The surface we set out to follow is a patch of strands, bordered by helices and loops, on an ATPase from Actinomycetes. It offers a binder nonpolar side chains in the middle and charges around the rim.

The target sequence, possibly a single domain: MGTVVVIGDPGRVQGYALAGATIWPATDAETVRRAWSALDARTALVILTEAAAGSLTAEQRDGGPLTVVMPE

The starting binder, a nanobody: QVQLVESGGGLVQAGGSLRLSCTASGRTSSLEFVAWFRQAPGKEREFLATVYLDDGKTYYMDSVKGRFTISRDKGKNTVYLQMDSLKPEDTAVYYCTALDLGSKNFQYWGQGTQVTVSS

Predicted starting complex, target first:
């Protein structure tokens, strides 16, 4: 428990690797949903691009790890 | 545990090409994707490209799209970065990384391979 994961477009997410976050490139709904479904209790925080957040329902996000959406 | 070893770096003239390899060993069945990063002296580590190992889907940074191609070798646990039209600005240490959901560490990094592009 302690991994920060960042999911979304590579251009938006790459900088988080400098802070030690795990980068998970995904630009389409299917890939975002697969990434989301693969997360478990090891993930302390998920950071999503706005586009990635749009691929998930509110119920999915409420049932998963602590989640933050990047500002535009 | 998973170990990643990069190879294929070296000295190349501007305009030339180079193919890097990232070979995964150990418990590799739960790897999700492999990605390449690079770091030039005095600069931040920069994401380049990713390939998903189950379906082969790829993502590229715009700065390398069209010049670099990431690919995988089915059954050999090896991912390649083909680098064409190389420029002196591409001089860096190139690292591969893998996301492993079956591992406590979650993510593994190689030790890097040097690429030097002469003008």
């Amino acid at each position: 428990m302690g991994t920060v994961v960042v999911i979304g477009d590579p251009g938006r997410v790459q900088g988080y690797a400098l802070a030690g976050a795990t980068i998970w490139p995904a630009t389409d709904a299917e890939t975002v949903r697969r990434a989301w479904s693969a997360l478990d209790a090891r993930t302390a925080l998920v950071i999503l691009t706005e586009a990635a957040a749009g691929s998930l329902t509110a119920e999915q996000r409420d049932g998963g790890p602590l989640t933050v959406v990047m500002p535009e | 545990q998973v170990q990643l070893v990069e190879s294929g770096g070296g000295l190349v003239q501007a305009g030339g090409s180079l193919r890097l390899s990232c070979t995964a060993s150990g418990r590799t069945s739960s790897l999700e994707f492999v990605a390449w990063f690079r770091q030039a002296p005095g600069k931040e580590r920069e994401f380049l490209a990713t390939v998903y190992l189950d379906d082969g889907k790829t993502y590229y940074m715009d700065s390398v799209k069209g010049r670099f191609t990431i690919s995988r070798d089915k059954g050999k646990n090896t991912v390649y970065l083909q680098m064409d039209s190389l420029k002196p600005e591409d001089t860096a240490v190139y690292y591969c990384t893998a996301l492993d959901l079956g591992s406590k560490n979650f993510q593994y990094w190689g030790q890097g391979t040097q690429v030097t592009v002469s003008s």

All structures and binding effects here were computed, and only experiments could confirm them. Numbering runs sequentially along each chain and follows no antibody scheme.

At the outset, the binder's CDR1 lay against target Trp24 and Pro25, CDR2 reached Asp28, Thr31 and Arg34, and CDR3 stretched from Trp24 to Arg42. Each step mutated the baseline, meaning the best design up to that point.

The first step, F33R+Y52N+G102P, scored far below the starting design. Binder Phe33 had rested on target Trp24 and Pro25, and Tyr52 had hydrogen-bonded to both. The variant could not be placed reliably. Losing two rings may have been costly, but the proline could also have contributed.

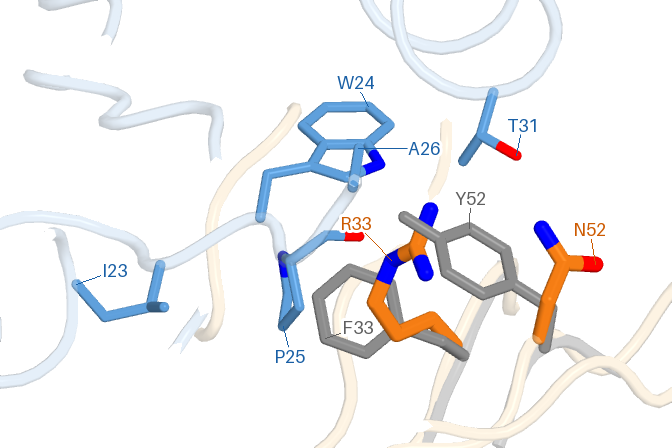
F33R and Y52N, laid onto the earlier pose near target Trp24 and Pro25, with old side chains gray, new ones orange and target residues blue. In every panel, a dashed line is a polar contact in that particular model; only those that persist from model to model count as bonds in the text.

K104G+F106A was expected to enhance affinity and became the baseline. Binder Phe106 had touched target Thr3, Val5, Thr22 and Arg42, whereas alanine made no lasting contact, and position 104 only grazed the target either way. Two backbone hydrogen bonds to Arg42 disappeared, but binder Asn105 now reached target Trp24, Ala38 and Leu39. Perhaps the smaller residues let CDR3 resettle.

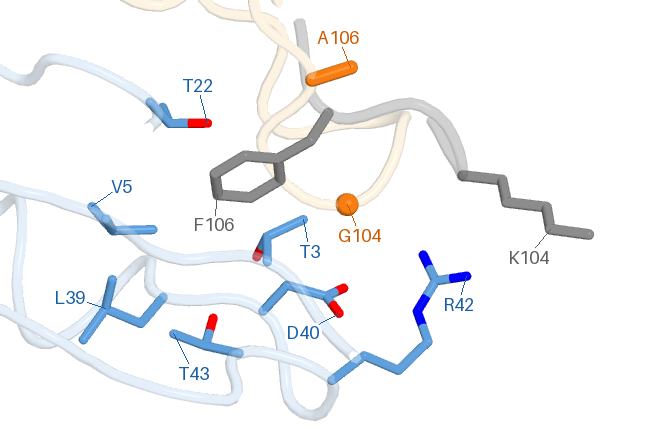
K104G+F106A beside target Thr3, Val5, Thr22 and Arg42.

With K57Q, predicted binding was weaker, and the baseline stayed. Binder Lys57 had formed salt bridges with target Asp28 and Glu30 and a hydrogen bond with Thr31. Glutamine bonded to Arg34 instead, and binder Tyr59 also lost its bond to Asp28. The acidic pair probably needed a positive partner.

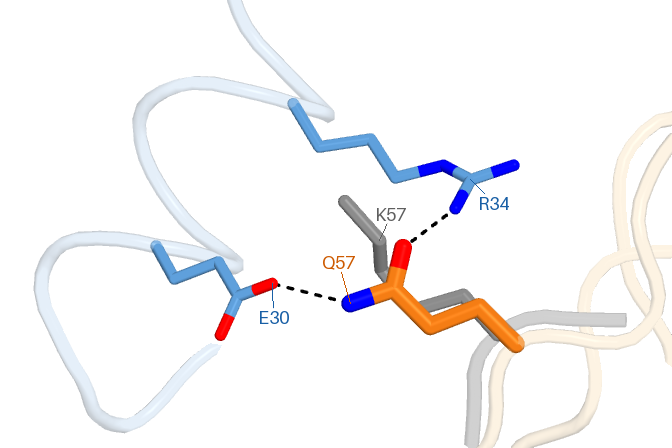
K57Q near target Glu30 and Arg34, with the old binder laid onto the new pose.

F33W was predicted to stabilize the complex and was carried forward. The phenylalanine had touched target Trp24 and Pro25, while the larger tryptophan touched only Trp24. Binder Tyr52 traded its hydrogen bond to Trp24 for packing, and framework Phe37 and Phe47 picked up target Ala17 and Ile23, respectively. The benefit may have come from this wider repacking.

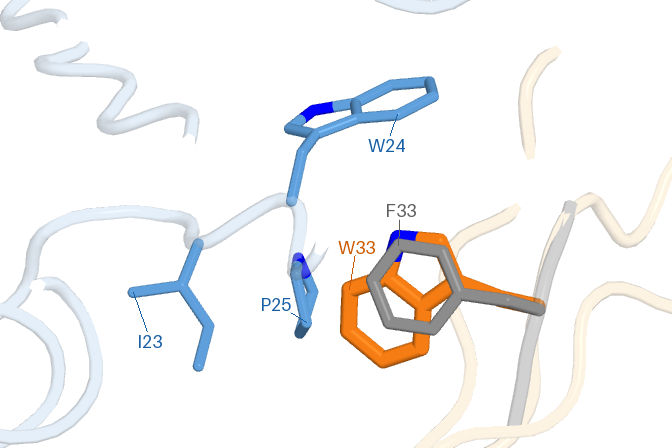
F33W beside target Ile23, Trp24 and Pro25.

E32Y+K57Q+Y59K scored above the baseline and replaced it, in a shifted pose. At binder position 32, tyrosine kept the contact with target Trp24, added Ala38, and exchanged a salt bridge to Arg34 for a hydrogen bond. Binder Gln57 bonded to Glu30 and Arg34, while Lys59 gave up the old tyrosine's contacts and took over the salt bridges to Asp28 and Glu30. That handover may explain why K57Q was now tolerated, although no single mutation can be credited with the gain.

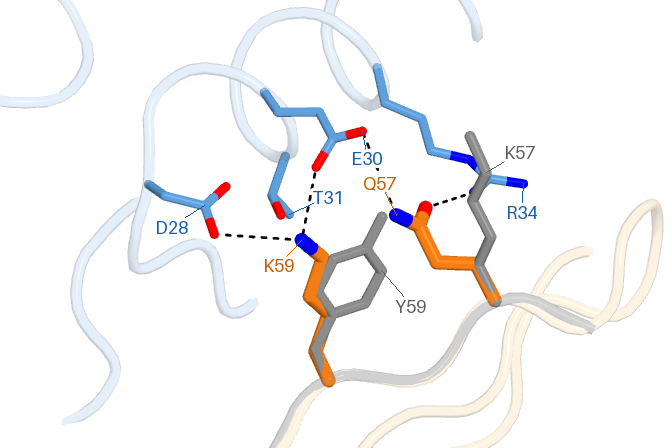
Y59K and K57Q near target Asp28, Glu30 and Arg34, with the old binder laid onto the new pose.

Y32H was expected to reduce affinity sharply. Binder Tyr32 had packed against target Trp24 and Ala38 while bonding to Arg34, and with histidine no dependable pose emerged. The shorter ring presumably could not do both jobs.

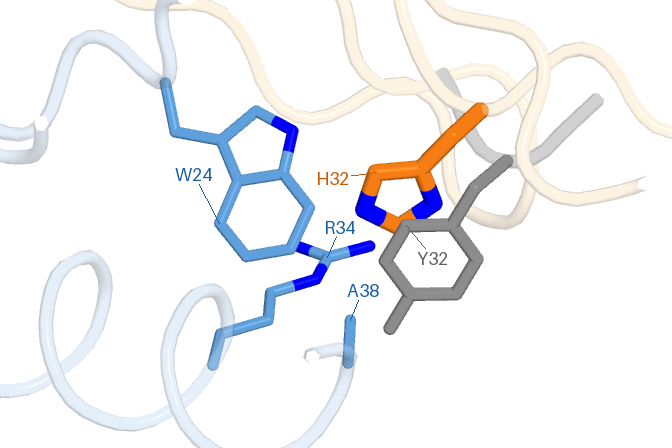
Y32H beside target Trp24, Arg34 and Ala38.

For Y52F, predicted binding was much weaker. Binder Tyr52 had hydrogen-bonded to target Trp24 and packed against both it and Arg34. Phenylalanine kept only Arg34, and binder Leu101 also left Trp24. The missing hydroxyl may have helped seat this whole region, since the bond to Trp24 itself had been lost with F33W in a design that improved.

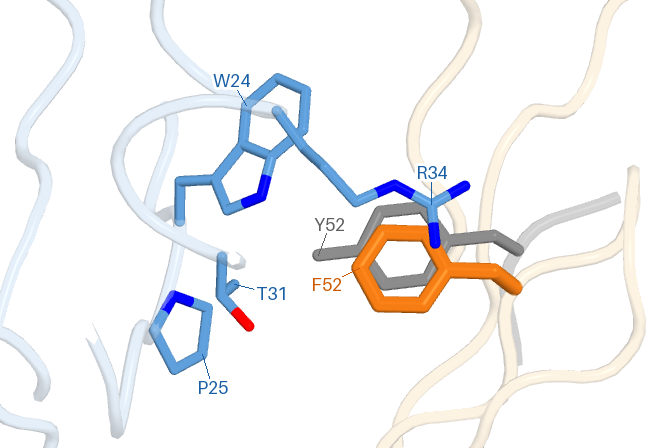
Y52F among target Trp24, Pro25, Thr31 and Arg34.

W33I+Y52V+D54E was predicted to destabilize the complex severely. It removed two binder rings from target Trp24 and lengthened an acid that had paired with Arg34. No convincing pose remained, plausibly because branched side chains could not cover the same area, though the three effects were not separated.

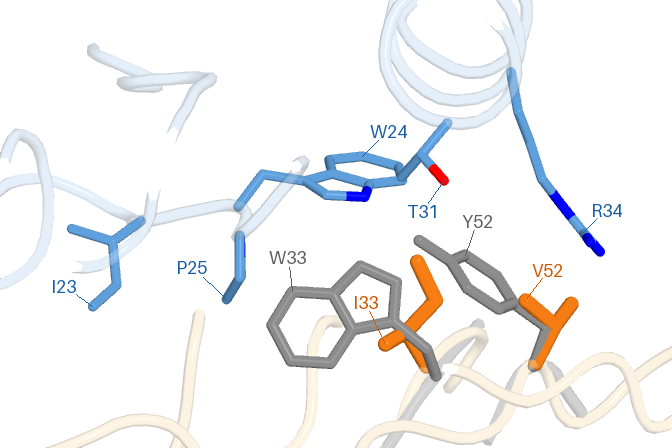
W33I and Y52V, laid onto the earlier pose near target Trp24, Pro25 and Arg34.

Y52A+G102R+N105T scored far below the baseline. Binder Tyr52 had held target Trp24 and Arg34, Asn105 had bonded to Gly2, Thr22 and Thr43, and Gly102 had lacked a steady partner. The variant's placement was uncertain, and after Y52F the lost tyrosine was a natural suspect.

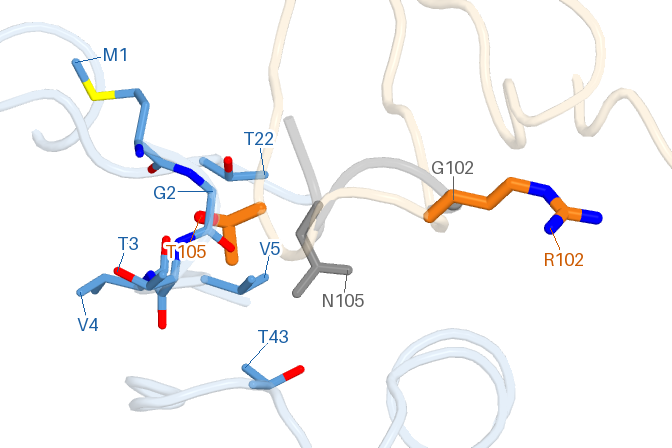
N105T and G102R, laid onto the earlier pose near target Gly2, Val5, Thr22 and Thr43.

Y32N+Y52D+N105S was expected to reduce affinity greatly. Both binder tyrosines that had touched target Trp24 and Arg34 became short polar residues, and residue 105 shrank too. Without a trustworthy pose, we can only infer that small polar groups were poor substitutes for the rings.

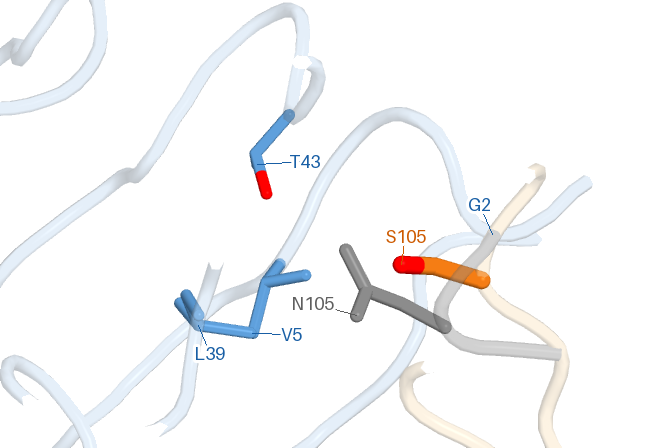
N105S, laid onto the earlier pose near target Gly2, Val5, Leu39 and Thr43.

Y32I made predicted binding far weaker and left no reliable pose. Isoleucine is hydrophobic, but lacks the flat ring that had met target Trp24 and Ala38, and its side chain cannot hydrogen-bond to Arg34. Together with histidine, it suggested that this position depended on tyrosine's particular shape and reach.

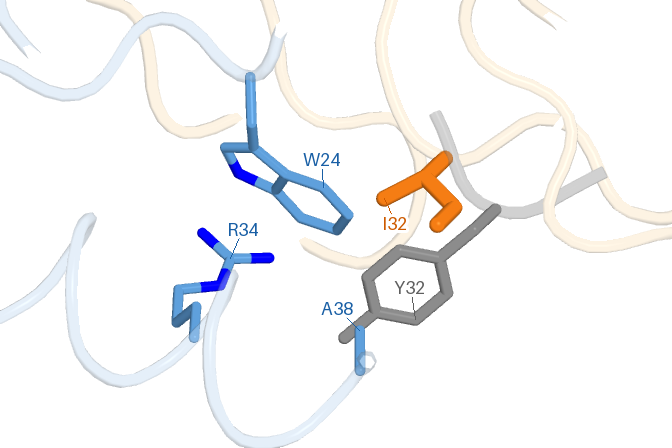
Y32I beside target Trp24, Arg34 and Ala38.

N105D was predicted to destabilize the complex. Like the binder's asparagine, aspartate contacted target Val5, Thr22 and Thr43, but it exchanged Gly2 for Thr3 and Asp40. Contacts were still plentiful, so the cost may have been a negative charge beside the acidic Asp40.

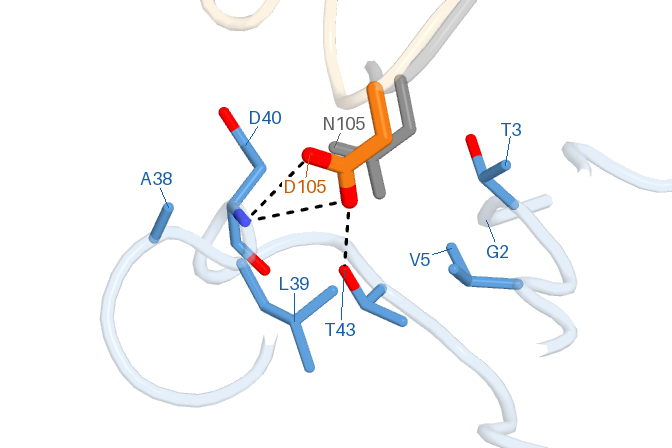
N105D among target Thr3, Val5, Asp40 and Thr43.

N105T scored about level with the baseline and was not adopted. Threonine replaced the asparagine's contacts with packing and a backbone hydrogen bond at target Thr3, and binder Leu101 slipped off Trp24. Apparently another small neutral residue could find a comparable hold here.

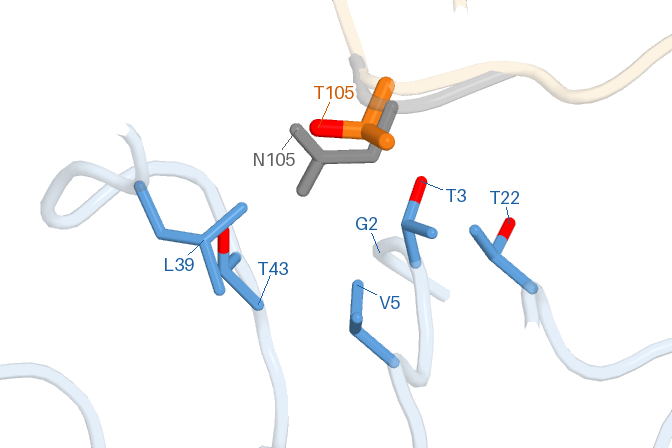
N105T near target Gly2, Thr3, Thr22 and Thr43.

Y52V, now on its own, was expected to reduce affinity steeply. Valine had neither the ring nor the hydroxyl with which binder Tyr52 had engaged target Trp24 and Arg34, and the binder found no clear placement. This mutation alone could therefore have accounted for the result of W33I+Y52V+D54E.

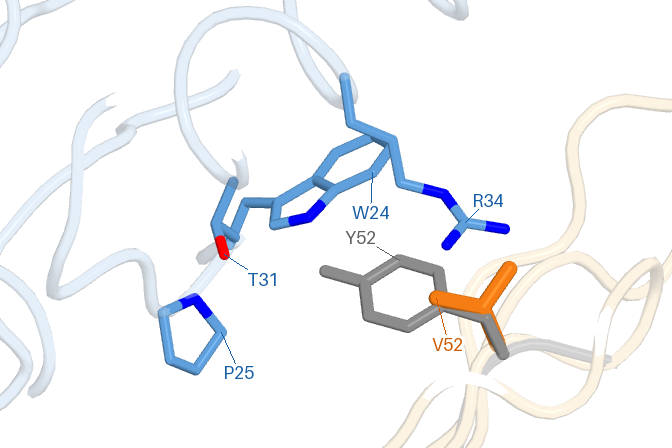
Y52V, laid onto the earlier pose near target Trp24, Thr31 and Arg34.

With D55Q+L101I+Q107T, predicted binding was much weaker. Binder Asp55 had formed a salt bridge with target Arg34, Leu101 had rested on Trp24 and Ala38, and Gln107 had met Thr22 and the Ile23 backbone. These modest-looking changes left no credible pose, and which mattered most remained open.

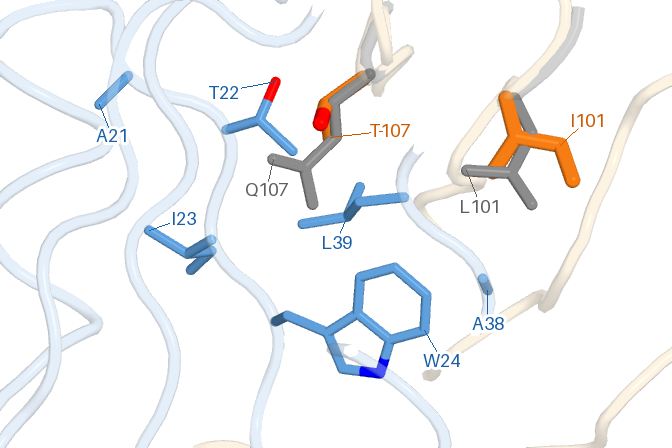
L101I and Q107T, laid onto the earlier pose near target Thr22, Ile23, Trp24 and Ala38.

W33Y+G104P+A106F scored far below the baseline. Binder Trp33 had covered target Trp24 and Pro25, while Gly104 and Ala106 had only brushed the surface near Gly2. The variant could not be positioned with confidence. A smaller ring at 33, a stiffer and bulkier CDR3, or both might have been responsible.

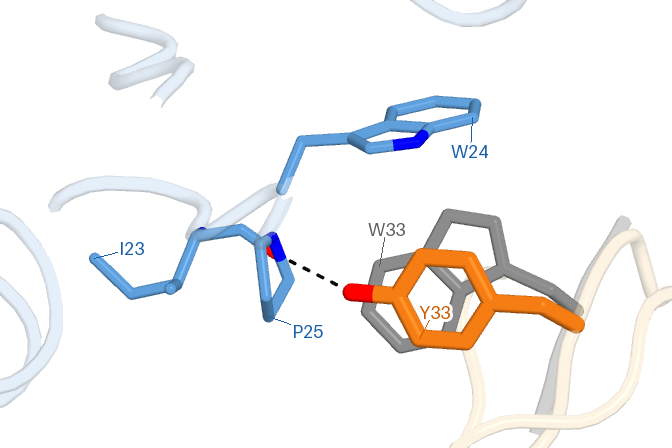
W33Y beside target Ile23, Trp24 and Pro25.

S103G was predicted to stabilize the complex and was kept. Neither serine nor glycine at this binder position touched the target consistently, so direct contacts did not explain the gain. Glycine may have allowed CDR3 a more comfortable backbone shape.

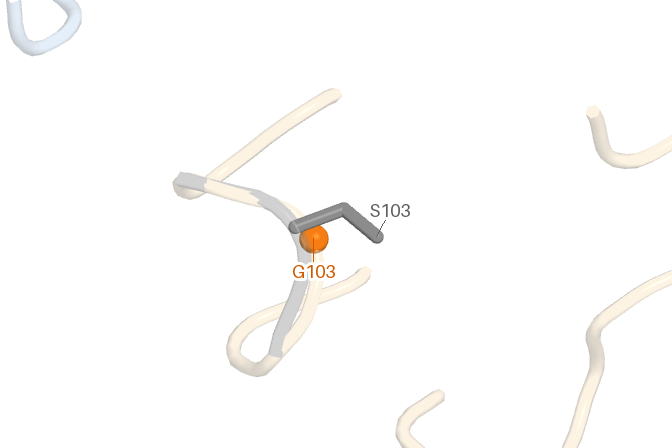
S103G, with no target residue close enough to be drawn.

The best design overall thus carried E32Y+F33W+K57Q+Y59K+S103G+K104G+F106A. It scored far above the start, with a confidently predicted interface.

Its sequence: QVQLVESGGGLVQAGGSLRLSCTASGRTSSLYWVAWFRQAPGKEREFLATVYLDDGQTKYMDSVKGRFTISRDKGKNTVYLQMDSLKPEDTAVYYCTALDLGGGNAQYWGQGTQVTVSS

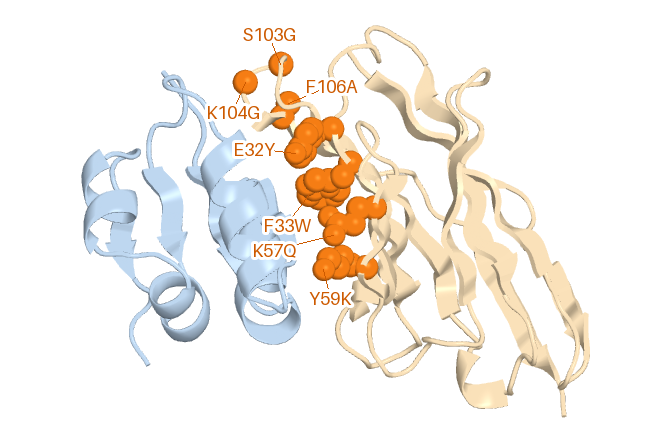
The whole final complex, with the target pale blue, the binder pale orange and side chains that differ from the start as orange spheres.

So what did this target want from a binder? Above all, the predictions favored aromatic side chains around target Trp24: tyrosine at binder positions 32 and 52 and tryptophan at 33, with Leu99 and Leu101 alongside and framework rings covering target Ile23 and Pro25. At the rim they favored complementary charges, with binder Asp54 and Asp55 facing target Arg34, and a lysine, here at 59, facing Asp28 and Glu30. In CDR3 they favored small residues at 103, 104 and 106, and a neutral polar one at 105. They argued against replacing either tyrosine, even with a similar ring, leaving the target's acidic pair without a positive partner, or putting an acid at binder position 105.